Designing a nanobody against an NlpE C-terminal OB domain-containing protein

Target, an NlpE C-terminal OB domain-containing protein from Flavobacteriaceae: MKKIVTLLLFIAFVSCKTDQGKPFTGGFVYYADAAVFQVGNAIHGVVLNDKVTEIANQAKAFQKEPTDMVQVEVLGELIPKGANEEGWPYKLKINKVISVTALAQNKNDVIKLGK

Starting nanobody: EVQLVESGGGLVQPGGSLRLSCAASGRTSRILAMAWYRQAPGKGRELVAGIFWIGATEYADSVKGRFTISRDNAKNTLYLQMNSLRPEDTAVYYCVANTNFRYLDPPFSLKAMDYWGQGTLVTVSS

Structure prediction before any mutation:
Amino acid sequence: MKKIVTLLLFIAFVSCKTDQGKPFTGGFVYYADAAVFQVGNAIHGVVLNDKVTEIANQAKAFQKEPTDMVQVEVLGELIPKGANEEGWPYKLKINKVISVTALAQNKNDVIKLGK
Amino acid sequence: EVQLVESGGGLVQPGGSLRLSCAASGRTSRILAMAWYRQAPGKGRELVAGIFWIGATEYADSVKGRFTISRDNAKNTLYLQMNSLRPEDTAVYYCVANTNFRYLDPPFSLKAMDYWGQGTLVTVSS
């Protein structure tokens, strides 16, 4: 009974957020004037907005170096780049930040170049 | 400081294959992206293929399906496997690295590449 009520509240909260785009979970880094978001083997640029600042502030707790990626869960939209625009094929516009945590451990040979 | 040393260039007949290697040394932990650029005689430099430090790759349209960029993190070595070579692939091939976070997007542009190898010549001719 109590577990069902708690679960329903959680599901209802998530449902109210689905109008803010699709869920994306992946690696994120913001430094200087640019940000990237990794979903699986794909890299997206990120539209710079106040949500990026929100993630960057939370990311500090998990970064040893300012260039370390963090794991994030967001709601957002993929926007193709313009015809004459340089950059990644898509940019993620982040509408809501769900979580920022330490980067989940993955296969080592994909993450680092050097050392 | 990063040092990049290419090898594997040479003369090959059309339809042949070559594998280029690039050994990186020095402050390699600062490398955000690596790429192969090429320059044919009398032409500008053009991106061939790039690899971002978290694994994503990009290819020039002219080489898609024929060339494969890869890396060996244990050896700090970047590779370019070039198959089905054509005379228009004749160029000096440069290993390049981006260590500057100002150029994280787009990481493979000419302005983003702050370290350059000396180049290795690939000649595709009968």

The target site includes strand residues Val29, Tyr31, Val36, Gln38 and Ile43, loops bearing Met69 and Trp88, and a helical stretch around Ile111. Numbering is sequential along each chain and follows no antibody scheme. Changed residues always belong to the binder, and the residues they touch to the target.

All structures and binding outcomes here are computed, not measured. Each design is made from and compared with the baseline, the best design so far.

Problem. Is there any binding benefit from aspartate in place of Ser29 in CDR1 and threonine in place of Pro107 in CDR3? The starting nanobody has no reliable pose, so its contacts are unknown.

Solution. Neither benefit nor harm is predicted. The pose remains unresolved, and the starting design stays the baseline.

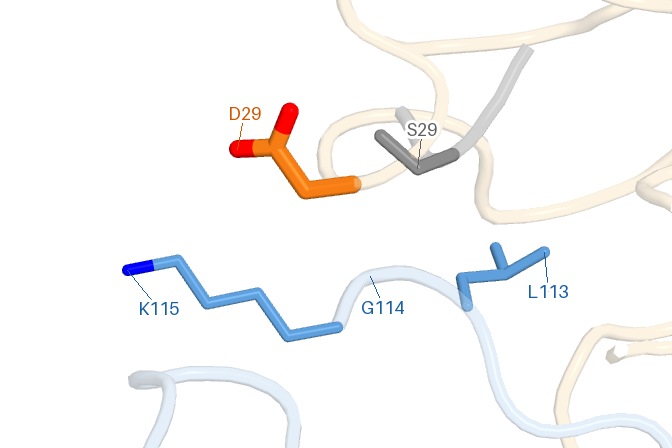
Aspartate (orange) in place of Ser29 (gray), with target Leu113, Gly114 and Lys115 (blue). Throughout, dashed lines are the polar contacts of just the one model drawn; a bond that most other predictions lack is treated as absent in the text.

Problem. Again with no known contacts to go on, how would you describe the impact of leucine in place of Ile54 in CDR2 and tyrosine in place of Leu104 in CDR3?

Solution. Strongly positive, by prediction, and this becomes the baseline. A pose emerges in which Leu54 nestles against target Gln38, Met69, Leu103 and Ile111, while Tyr104 only grazes Glu86, Gly87, Trp88 and Lys91. Leucine plausibly suits its mostly nonpolar surroundings, but the two changes cannot be credited separately.

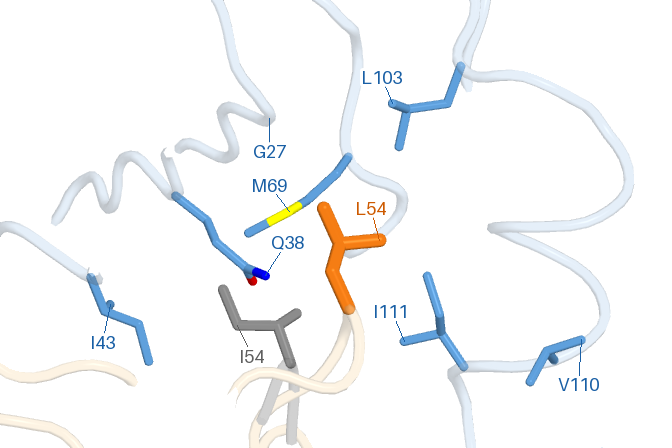
Leucine in place of Ile54, with target Gln38, Met69, Leu103 and Ile111.

Problem. Is the nanobody a worse binder with tryptophan in place of Tyr103? This CDR3 tyrosine rests against target Leu48 and Lys91 and makes backbone hydrogen bonds to Trp88 and Lys91.

Solution. Yes, it is predicted to bind far worse, with no dependable pose. The larger ring may not fit while the backbone holds those bonds.

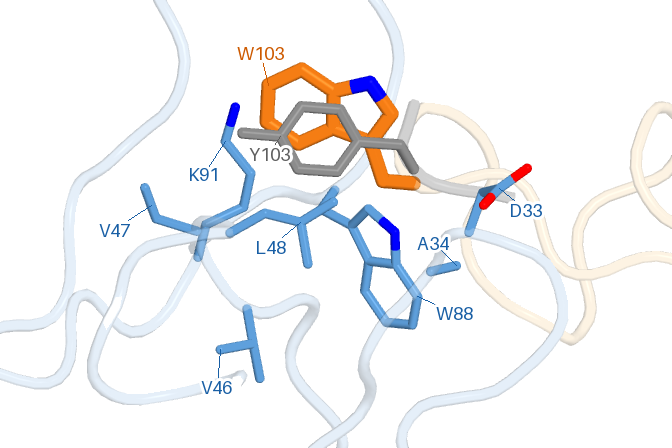
Tryptophan in place of Tyr103, with target Leu48, Trp88 and Lys91.

Problem. How would valine in place of Phe52 and glutamate in place of Pro106 change engagement? Phe52 in CDR2 covers target Val36, Gln38, Ile43 and Met69, and Pro106 in CDR3 lies against Gly87 and Trp88.

Solution. They greatly weaken predicted engagement, and the binder can no longer be placed reliably. Valine offers less nonpolar surface, and glutamate trades a rigid ring for a flexible, charged chain. Either could be responsible.

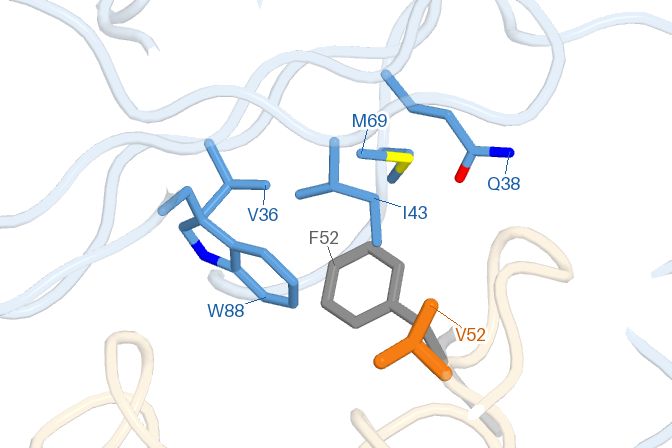
Valine in place of Phe52, with target Val36, Gln38, Ile43 and Met69.

Problem. Is there any benefit from phenylalanine in place of both Tyr104 and Pro106? The tyrosine brushes the target's Trp88 loop, and the proline sits against it.

Solution. None, the pair is a predicted liability. The pose shifts, with Phe104 meeting target Val29, Tyr31 and Ala34 through Val36 and making a backbone hydrogen bond to Trp88. Phe106 touches Glu86 and Gly87. Binder Phe52 gains Trp88 but loses Val36 and Met69, so the new packing may come at the expense of better contacts.

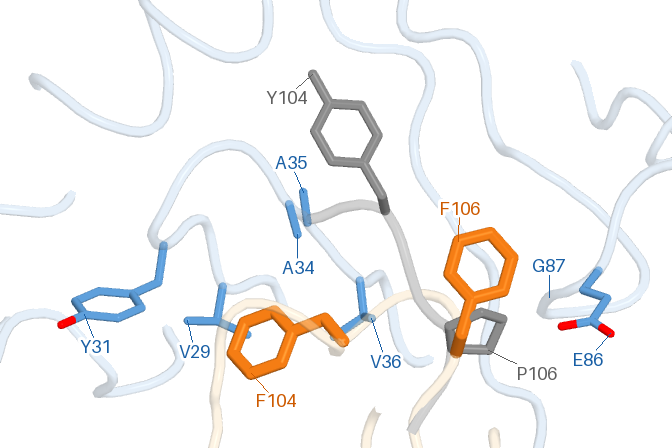
Phenylalanine in place of Tyr104 and Pro106, the old binder overlaid on the new pose, with target Tyr31, Val36, Glu86 and Gly87.

Problem. What is the impact of methionine alone in place of Pro106, which contacts target Gly87 and Trp88?

Solution. Strongly negative, by prediction, leaving no trustworthy pose. Proline restricts the backbone and probably holds CDR3 in a shape that matches this target loop.

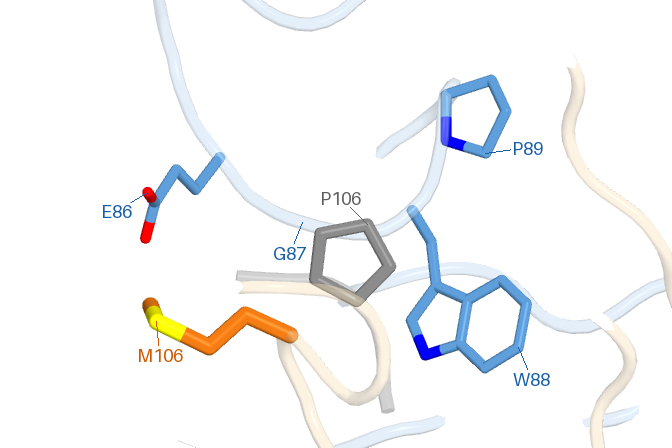
Methionine in place of Pro106, with target Glu86 through Pro89.

Problem. Is binding worse with tryptophan in place of Phe52 and isoleucine in place of Leu54? Both existing residues touch target Gln38 and Met69, among others.

Solution. Yes, predicted binding is far worse, and no clear pose remains. Tryptophan may crowd the site, or isoleucine, which branches nearer the backbone, may fit less well than leucine.

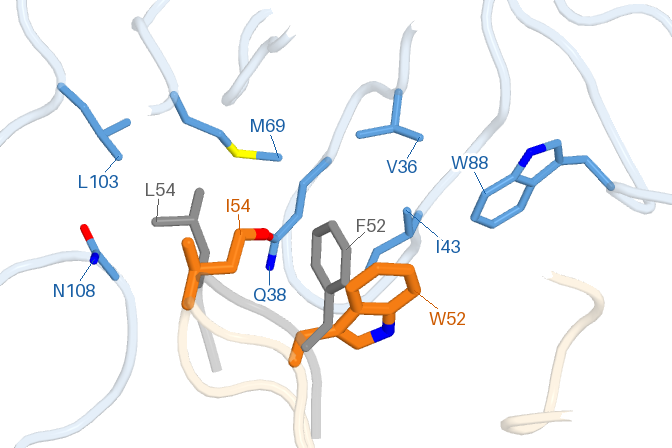
Tryptophan in place of Phe52 and isoleucine in place of Leu54, with target Val36, Gln38, Met69 and Leu103.

Problem. How would phenylalanine in place of Leu54 and alanine in place of Tyr104 change engagement? Leu54 sits among target Gln38, Met69, Leu103 and Ile111, while Tyr104 skims the Trp88 loop.

Solution. They weaken modelled engagement. The binder adopts a different pose, with Phe54 against target Val29, Val36, Ile43, Met69 and Trp88, and Ala104 just reaching Gly87. The ring may be too large for leucine's niche, though losing the tyrosine could also matter.

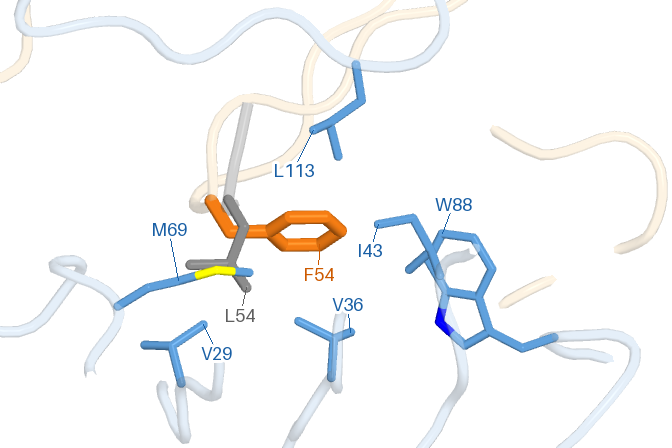
Phenylalanine in place of Leu54, the old binder overlaid on the new pose, with target Val29, Val36, Ile43, Met69 and Trp88.

Problem. Does binding benefit from asparagine in place of Pro107, which leans on target Trp88?

Solution. No, it is a large predicted liability, and the pose becomes uncertain. Proline rings pair well with aromatic faces, and asparagine probably gives up both that fit and the loop's stiffness.

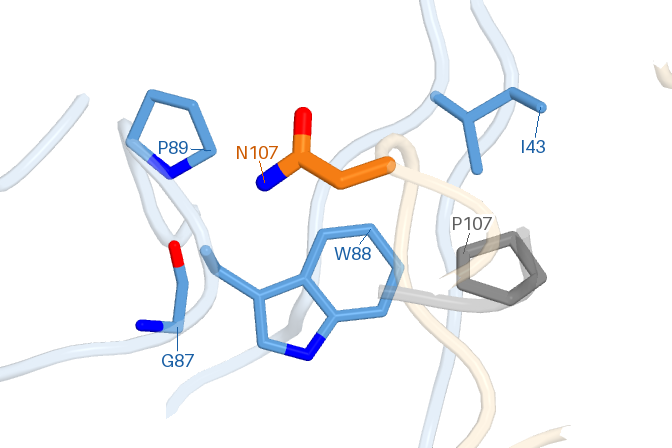
Asparagine in place of Pro107, the variant overlaid on the earlier pose, with target Ile43, Gly87, Trp88 and Pro89.

Problem. How would you describe the impact of phenylalanine in place of Trp53, a CDR2 residue touching target Thr67, Met69, Ile111 and Lys112?

Solution. Positive, according to the prediction, and this becomes the baseline. Phe53 contacts target Val29 and Met69 and gains a backbone hydrogen bond to Gln38. The smaller ring may let CDR2 settle closer to that strand.

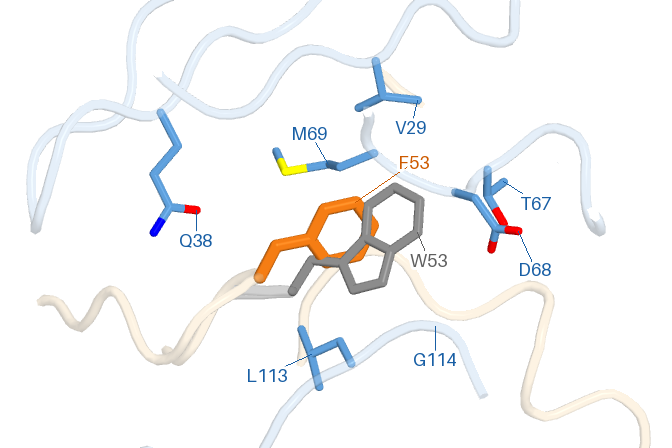
Phenylalanine in place of Trp53, with target Val29, Gln38, Thr67 and Met69.

Problem. Is binding worse with asparagine in place of Glu58 and isoleucine in place of Tyr104? Glu58 in CDR2 has no lasting contact, and Tyr104 lightly touches target Gly87, Trp88 and Lys91.

Solution. Yes, it is expected to be far worse. Asn58 also finds no steady partner, while Ile104 meets target Ala34 and Val36 and makes a backbone hydrogen bond to Trp88. The pose shifts, and binder Phe53 loses Val29 and its bond to Gln38. Like phenylalanine earlier, isoleucine at 104 may pull CDR3 out of position, though neither is tested alone.

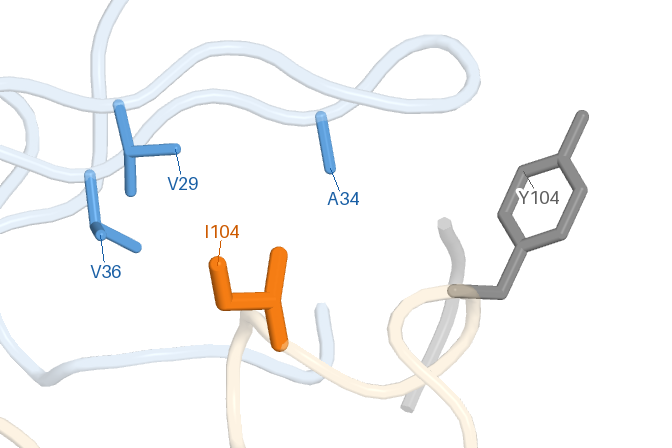
Isoleucine in place of Tyr104, the old binder overlaid on the new pose, with target Val29, Ala34 and Val36.

Problem. How would leucine in place of both Phe53 and Phe101 change engagement? Phe53 touches target Val29 and Met69 and bonds to Gln38, while Phe101 in CDR3 covers Val29, Tyr31, Ala34 and Val36.

Solution. They strengthen predicted engagement, and both enter the baseline. Leu53 keeps Met69 and the Gln38 bond while exchanging Val29 for Lys112. Leu101 keeps the ring's partners and adds Ala35. Compact nonpolar side chains may fit more snugly, though either change could account for the gain.

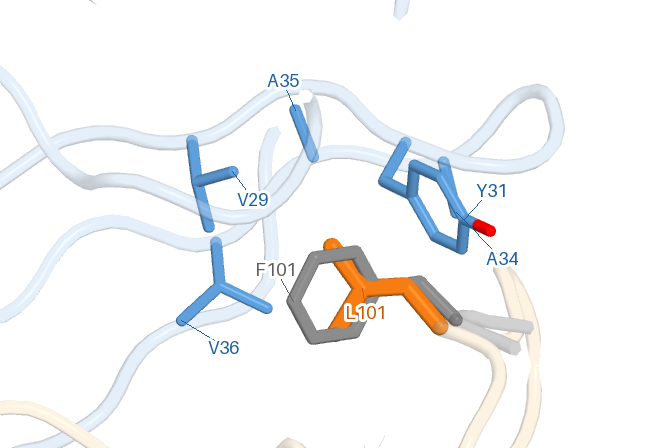
Leucine in place of Phe101, with target Val29, Tyr31, Ala34, Ala35 and Val36.

Problem. Is there any benefit from phenylalanine in place of Leu101 and methionine in place of Pro106? The leucine occupies the target patch around Val29 and Val36, and the proline adjoins Gly87 and Trp88.

Solution. None, the predicted cost is large. Phe101 touches only target Tyr31 and Thr67, Met106 scarcely reaches Gly87, and binder Asn73 loses its hold on Lys112 and Leu113. Methionine is the likelier cause, given its earlier effect alone, but phenylalanine may contribute.

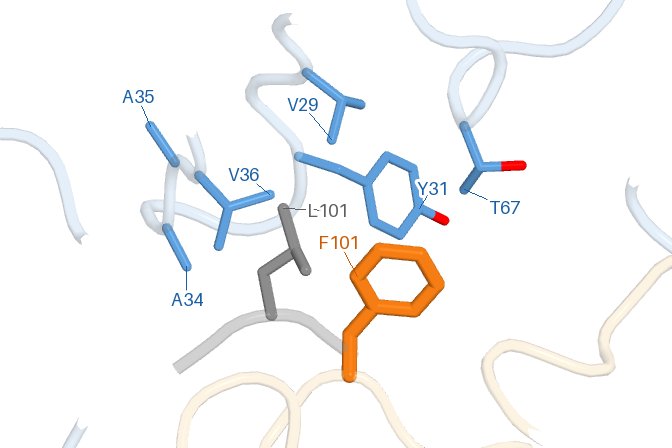
Phenylalanine in place of Leu101, with target Val29, Tyr31, Val36 and Thr67.

Problem. What is the impact of isoleucine in place of Pro107, the partner of target Trp88?

Solution. Strongly negative, by prediction. Ile107 still touches Trp88, but binder Ala56, Asn100 and Leu101 lose target Gln38, Ala32 and Val29, respectively. Since polar and nonpolar replacements both fare badly, proline's backbone geometry probably matters more than simple contact.

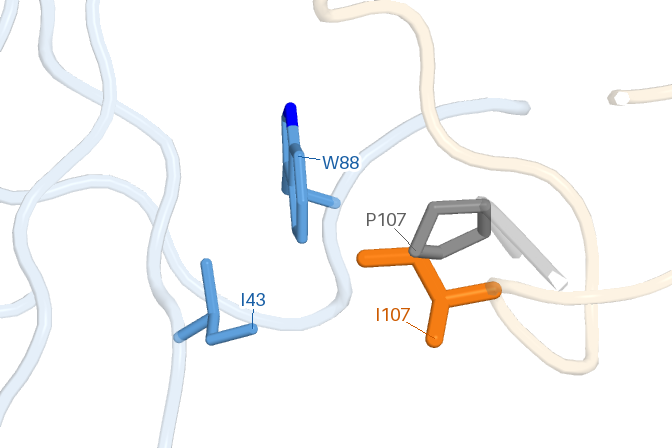
Isoleucine in place of Pro107, the old binder overlaid on the new pose, with target Ile43 and Trp88.

Problem. Is binding worse with tyrosine in place of Lys111, a CDR3 residue forming a salt bridge with target Glu86?

Solution. No, predicted binding is about the same, and the baseline stands. Tyr111 has no stable contact, while binder Leu54 gains a backbone hydrogen bond to target Gln38. The salt bridge may be worth little, or the new bond may offset its loss.

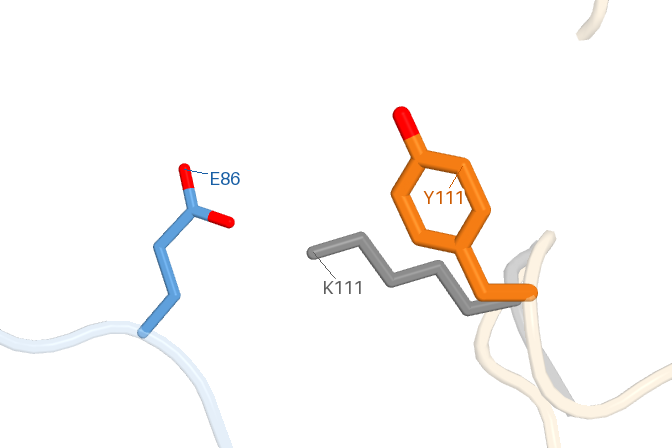
Tyrosine in place of Lys111, with target Glu86.

The best design carries leucine in place of Trp53, Ile54 and Phe101, and tyrosine in place of Leu104. It is predicted to bind far better than the start, with moderate confidence in its modelled interface.

Final nanobody: EVQLVESGGGLVQPGGSLRLSCAASGRTSRILAMAWYRQAPGKGRELVAGIFLLGATEYADSVKGRFTISRDNAKNTLYLQMNSLRPEDTAVYYCVANTNLRYYDPPFSLKAMDYWGQGTLVTVSS

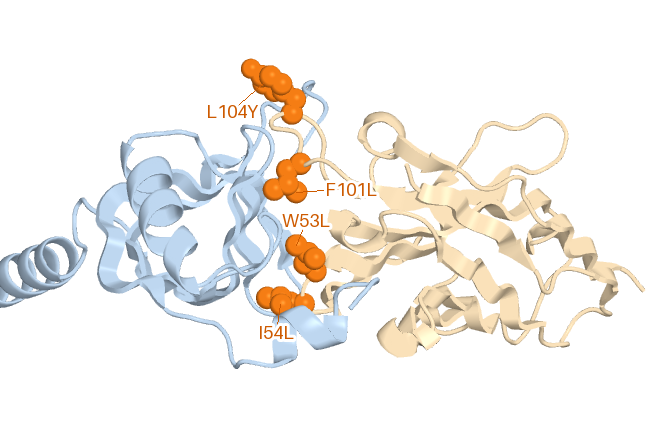
The final complex, with the target pale blue, the binder pale orange and side chains that differ from the start as orange spheres.

For this target, the predictions favor well-fitted nonpolar side chains supported by backbone hydrogen bonds. In CDR2, that means Phe52 against target Val36, Ile43 and Met69, a nonpolar residue smaller than tryptophan at 53 with its backbone bonded to Gln38, and Leu54 reaching Leu103 and Ile111. In CDR3, they favor Leu101 on the target's Val29 and Val36 patch, Tyr103 against Leu48 and Lys91, and prolines at 106 and 107 beside Trp88. Binder framework residues Arg71, Asn73 and Asn76 also bond to the backbone of the target's C-terminal stretch, though their importance is untested.

The predictions argue most clearly against replacing either proline or enlarging binder Tyr103 to tryptophan. More tentatively, since the evidence comes from paired changes, they disfavor resizing Phe52, replacing Leu54, or swapping Tyr104 for a purely nonpolar residue.